Client: A tyrosine, the first of an adjacent pair in a helix, stands out at this site on a site-specific integrase from Clostridium.

The target sequence is MAAVRLPLPRAIPNTPTRKKEKHIVTKEQMGKILERFPFGHSCYLPLLLAYRCGLRLGETFAITWEDINFEDKTLNINKQVQYNDKHWYFTDTKYKSDRVIDIDDFILNILKKYKTQQLKDKIYYGEHYTKLRVNDKKQINEIEGSEIHLVNIRENGTYIQPRVMQHCFRIIHYKLGYEKLDYHSLRHTHTTMLLSAGANIKAVQERLGHKKLDITLDVYTHVTDEMRKKTLEILNKNIN

My starting minibinder is MTPSELVARLNRLLERWEDDYGDDPDIYNREMLANLRRLEAVVRHARREDPDPGFDELLRRIRRLRRRLRRRMR

Predicted structure:
């Protein structure tokens, strides 16, 4: 056993003094968060995409309607956004982790509602609706280059900057009292929930676009024990 | 479009201003100002098509908000 080995982080005396703890978002906490940031709020869909699809922050704010296949129920993750020199740019995914993931019916239905609402808003704003573009330097802007159809936009078509998530989690900390949660807590929760429910570790790695999963020792031990049991079953079956 | 529908859109924009910008006006006031300009244009268009005192009142409110933001941006 040991086809894939995940490092289990442990603090050592000479590591940086700043530690990052991994925290699970409970179902109750997620419910309260979504009550505070309901459908139509700038943070609603980004929170759900992180929680139910495991997207990195930059990936979440880079998806376009063309990246979603409603018939096949898939999301193509092929780029991210990065901030540089006062502008937002499309860049390659982190670690060259392009992937196509399946999306659940709940997310699919929410995306359909957002697409419908965006069409209504575009008609309502008319010529005053913003058309977002990407230029030769991959800069997201309103002036030059090819038109892009981002999923995460304001009702008037303007860009939602990923920085809104920083303030979103500040509100979650100070007004909801969930002090230890951040954007990565949602992605970590997604990973942990899938593995704890018996999802194949390699399949989860491919879904998350990461060769190493950062999971708790309890989850790691459970998964490796199940893999060992399955290996023994195969040996017993094939020897006889 | 009615004045009450456009008032509702302004109110939604304002309610989300604090959530999105977090009292950091130096970084995000430009974005709010741009959004208010876009909404003002929509209100002016609606007024041309179907004049109503409600549009005039809404335009004055938007212009006051824009002036407030401009003073904070210097």

How do they meet?

Consultant: That is target Tyr124, against which binder Met1 and Arg9 rest. The binder's first helix forms salt bridges with target Arg36, Asp121, Arg154 and Glu155, while its second reaches target Tyr125, His128 and Glu142. Every structure and binding effect here is computed, not measured.

Client: What about substituting Arg9His + Asp19Glu in the binder?

Consultant: The calculation disfavors it. In the baseline, Arg9 pairs with target Asp121 and Glu155, and Asp19 with target Arg36 and His41. Histidine is shorter than arginine and mostly neutral, while glutamate is longer than aspartate, so either could upset those pairings. With no reliable pose, that remains conjecture.

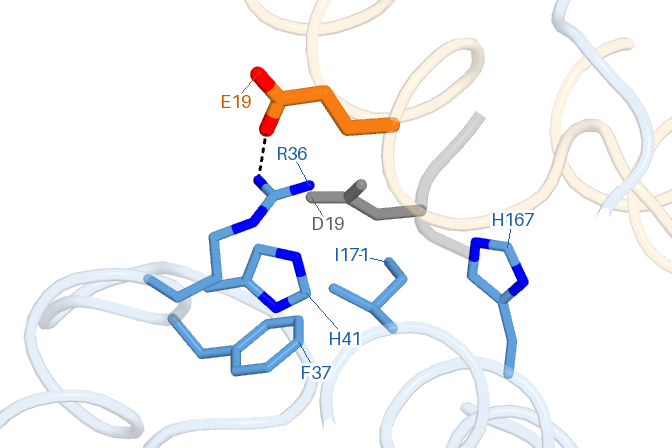
Asp19Glu near target Arg36, His41 and Ile171, with old side chains gray, new ones orange and target residues blue. Dashes in these pictures mark polar contacts in a single prediction; a bond that most other predictions lack is treated as absent in the text.

Client: And Glu18Gln + Asp19Val?

Consultant: This is disfavored too. Glu18 only grazes target His167, whereas valine at 19 cannot supply aspartate's salt bridge or side-chain hydrogen bond. That is a plausible cost, but the pose is uncertain and the substitutions are not separated.

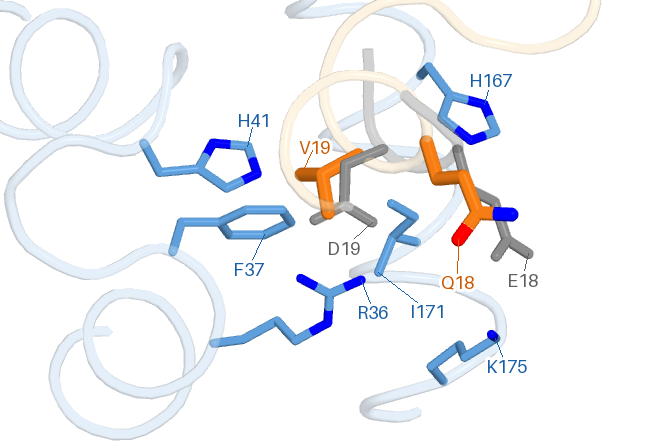
Asp19Val and Glu18Gln, overlaid on the earlier pose, near target Arg36, His41 and His167.

Client: How does Gly22Glu + Arg38Gln fare?

Consultant: It is disfavored. Gly22, in a loop, hardly meets target His167. Arg38, in the second helix, hydrogen-bonds to target Thr130 and pairs with Glu142. Glutamine lacks that charge and glutamate restricts the loop, though no dependable pose emerges to show what matters.

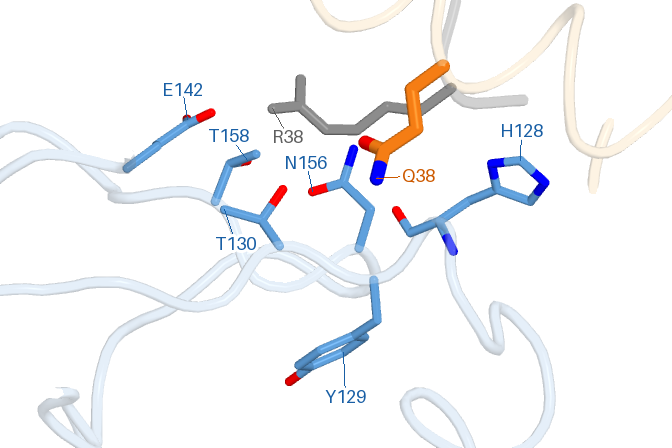
Arg38Gln, overlaid on the earlier pose, near target Thr130, Glu142 and Asn156.

Client: What does Val42Phe do?

Consultant: The calculation favors it, making it the baseline. Valine in the second helix touches target Tyr125 and His128; phenylalanine keeps both and reaches Tyr124. Binder His45 also settles against target His128. The larger ring probably covers this aromatic patch better.

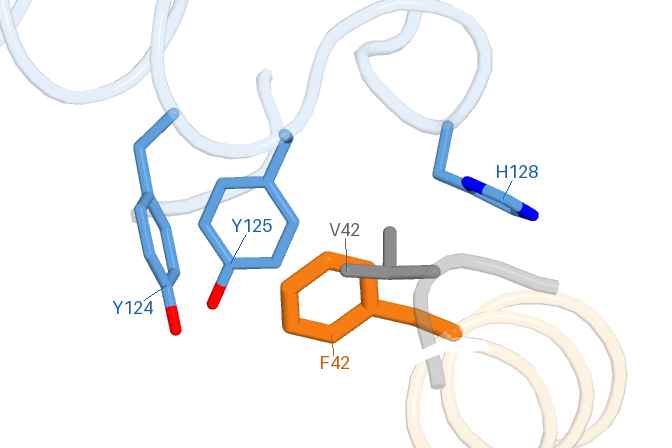
Val42Phe beside target Tyr124, Tyr125 and His128.

Client: Then Arg16Tyr + Asp20Glu, in the first helix?

Consultant: The pair is favored and carried forward. Tyr16 keeps arginine's packing against target Gly40 and His41 and adds Pro38. Glu20 preserves the bonds to target Ser42 and Arg154 and now also packs against Ser42. Binder Glu31 gains a salt bridge to target Arg154. Fuller packing may explain the result, but neither substitution earns individual credit.

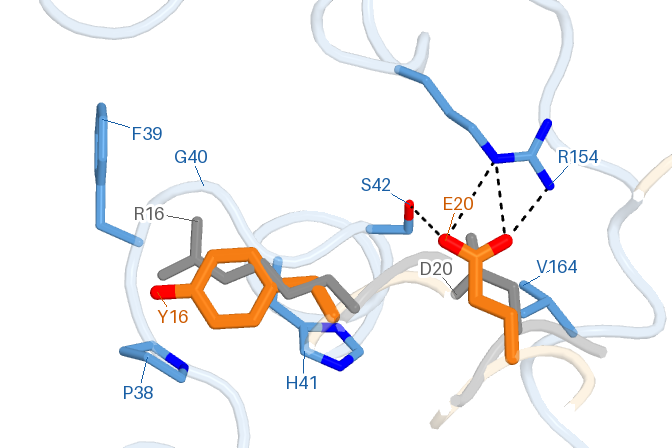
Asp20Glu and Arg16Tyr near target Pro38, Gly40, His41, Ser42 and Arg154.

Client: How about Asn29Tyr + Leu39Tyr?

Consultant: Favored by the calculation, this becomes the baseline. Neither second-helix position had a lasting target contact. Tyr29 now lies against target Pro9, a good partner for an aromatic ring, while Tyr39 still has none. The binder also shifts, gaining links to target Glu155, Arg163 and His167 and losing others to Asp121, Tyr124 and Pro38, so the benefit may extend beyond one ring.

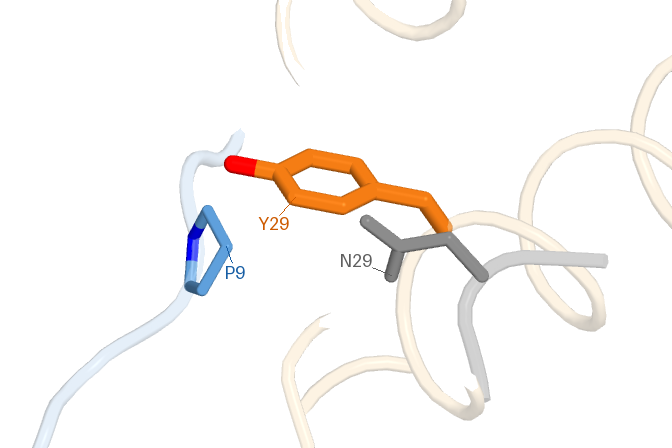
Asn29Tyr beside target Pro9, with the old binder overlaid on the new pose.

Client: Is Leu14Val tolerated?

Consultant: It is strongly disfavored. Leucine just brushes target Val4, and valine brushes Val4 and Arg5. A backbone hydrogen bond with target His167 passes from binder Asp19 to Glu20. These contacts hardly explain the drop; perhaps valine, branched close to the backbone, suits the first helix poorly.

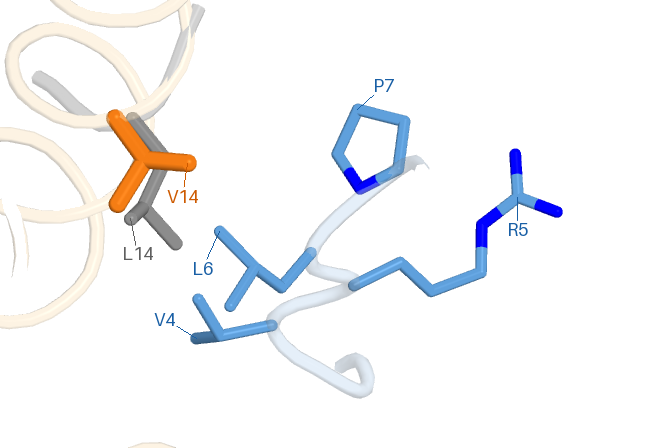
Leu14Val near target Val4, Arg5, Leu6 and Pro7.

Client: What happens with Met1Pro + Asp23Gly?

Consultant: The calculation strongly disfavors this candidate. Proline touches target Tyr124, as methionine does. In the loop after the first helix, Gly23 gives up aspartate's salt bridge to target Arg170 and only skims His167. That loss is visible, but the pair cannot tell us which substitution costs more.

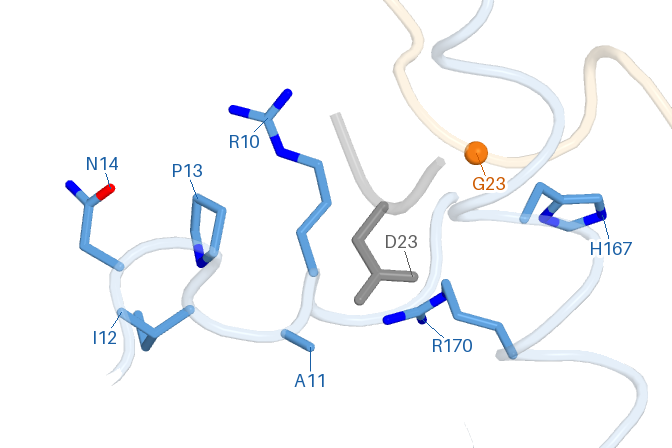
Asp23Gly near target Ile12, His167 and Arg170.

Client: And Met1Pro alone?

Consultant: It is strongly disfavored by itself. Contact with target Tyr124 survives, but the pose moves and binder Asp19 loses its backbone hydrogen bond with target His167. Rigid proline may seat the binder's tip differently from flexible methionine, and could account for much of the preceding drop.

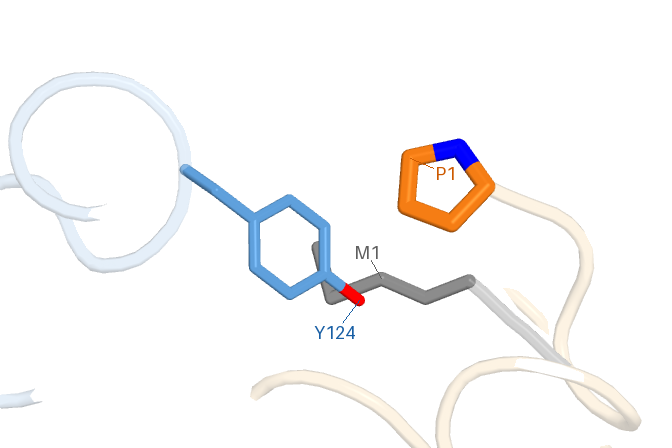
Met1Pro beside target Tyr124, with the old binder overlaid on the new pose.

Client: What of Asp23Gly + Asn35Gln?

Consultant: That combination is disfavored. Asn35, in the second helix, has no persistent contact in this baseline, while the longer glutamine hydrogen-bonds to target Asn156 and Thr158. Binder Arg9 also regains target Asp121. These gains apparently fail to offset losing the salt bridge between binder Asp23 and target Arg170.

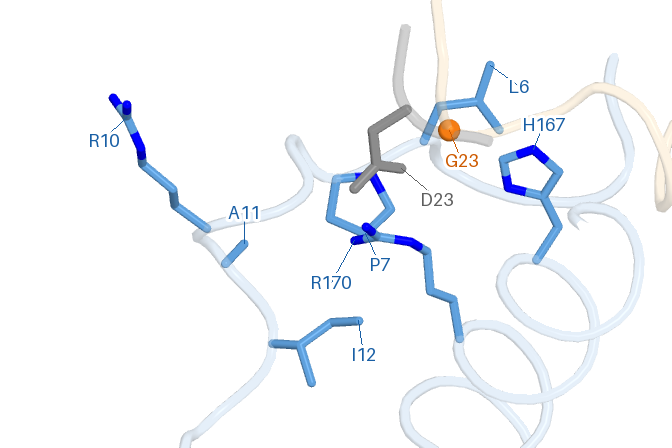
Asp23Gly near target Arg10, His167 and Arg170.

Client: Where does Tyr28Phe + Phe42Ile land?

Consultant: It is heavily disfavored. Tyr28, in the second helix, hydrogen-bonds to the backbone of target Pro7 and rests on Pro9. Phenylalanine lacks the hydroxyl and lies against target Gln161 and Arg163 instead. Ile42, like the earlier valine, misses target Tyr124. Binder Arg9 and Arg12 also lose their salt bridges to target Glu155. Either substitution could be responsible.

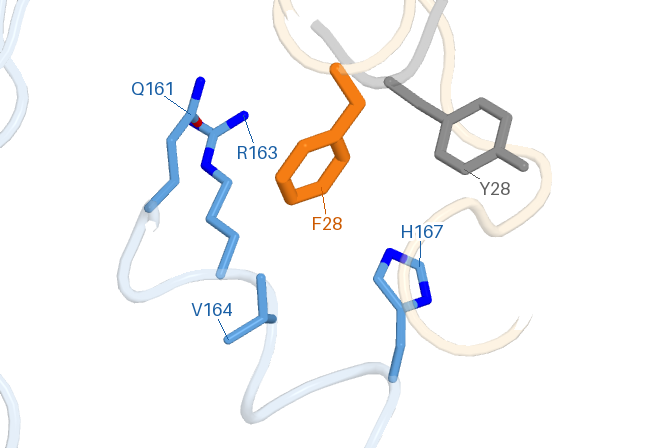
Tyr28Phe near target Gln161 and Arg163, with the old binder overlaid on the new pose.

Client: In the third helix, Arg68Leu + Arg72Ile?

Consultant: The calculation disfavors these by a wide margin. Arg68 lightly touches target Leu6, and Arg72 packs against Leu8. Neither replacement holds a target contact, and the pose shifts. Hydrophobic residues might seem suited to leucines, but arginine's long stem may provide reach that they lack.

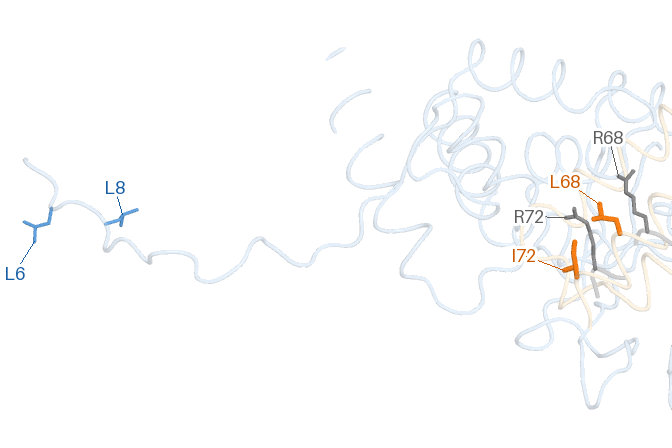
Arg68Leu and Arg72Ile near target Leu6 and Leu8.

Client: What about Asp23Gly on its own?

Consultant: It is disfavored. Glycine only brushes target Arg5, His167 and Arg170, the binder moves, and its Asp19 loses the backbone bond with target His167. Every candidate carrying Gly23 loses the salt bridge to target Arg170, suggesting that this charge pair helps anchor the loop, though added flexibility may also matter.

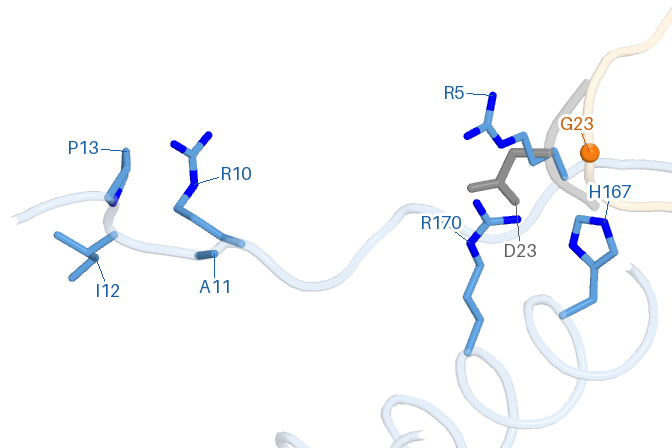
Asp23Gly near target Arg5, His167 and Arg170.

Client: And Arg9Asp + Tyr39Phe?

Consultant: They are strongly disfavored together. Arg9 lies against target Tyr124 and pairs with Glu155, which aspartate would be expected to repel. Tyr39 has no stable target contact to lose. Charge reversal is the likelier cause, but there is no trustworthy pose to confirm it.

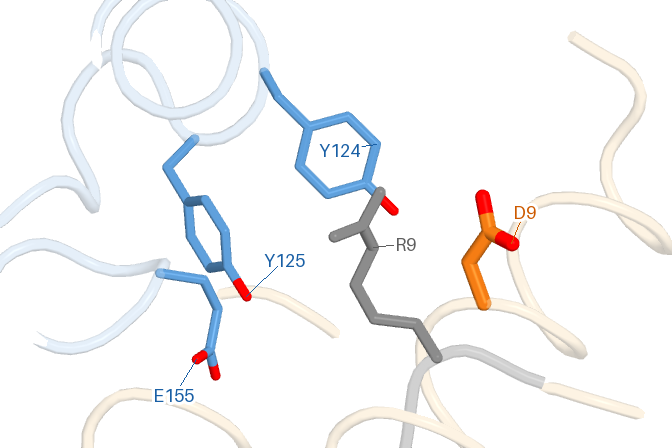
Arg9Asp near target Tyr124, Tyr125 and Glu155.

Client: How does Glu18Phe + His45Ser compare?

Consultant: The calculation favors it, and both are kept. Glu18 only skirts target Pro7, Arg10 and His167, whereas Phe18 packs against Pro7, Pro9 and His167, with a backbone hydrogen bond to that histidine. Ser45 retains contact with target His128 and adds hydrogen bonds to it and Glu127. Binder Asn11 also gains target Ala3, and binder Tyr21 gains target Arg163 and Val164. Both the ring and the hydroxyl plausibly contribute.

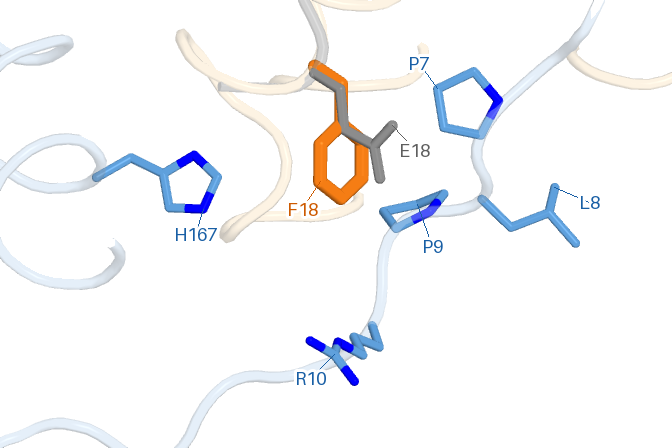
Glu18Phe near target Pro7, Pro9 and His167.

Client: Which design is best overall?

Consultant: That last candidate, which combines Arg16Tyr + Glu18Phe + Asp20Glu + Asn29Tyr + Leu39Tyr + Val42Phe + His45Ser. The calculation greatly favors it over the start, and its interface is modelled with confidence.

Its sequence is MTPSELVARLNRLLEYWFDEYGDDPDIYYREMLANLRRYEAFVRSARREDPDPGFDELLRRIRRLRRRLRRRMR

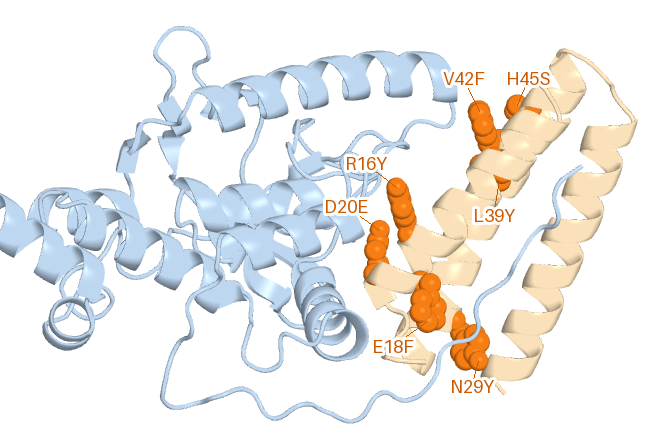
The final complex, with target pale blue, binder pale orange and side chains differing from the start as orange spheres.

Client: So what does this target want from a binder?

Consultant: The predictions favor aromatic rings on its prolines and aromatic patches: binder Phe42 against target Tyr124, Tyr125 and His128; binder Phe18, Tyr28 and Tyr29 around target Pro7 and Pro9; and binder Tyr16 against target His41. A small hydroxyl at binder 45 suits target Glu127 and His128.

They also favor matched charges: acids at binder 19, 20 and 23 facing target Arg36, Arg154 and Arg170, respectively, and arginines at binder 9 and 38 facing target Glu155 and Glu142.

The clearest things to avoid are proline at binder 1, valine at 14 and glycine at 23, each disfavored alone. With less certainty, since the evidence comes from pairs, the predictions argue against removing or reversing the other charges, dropping the Tyr28 hydroxyl, or shortening the arginines at 68 and 72.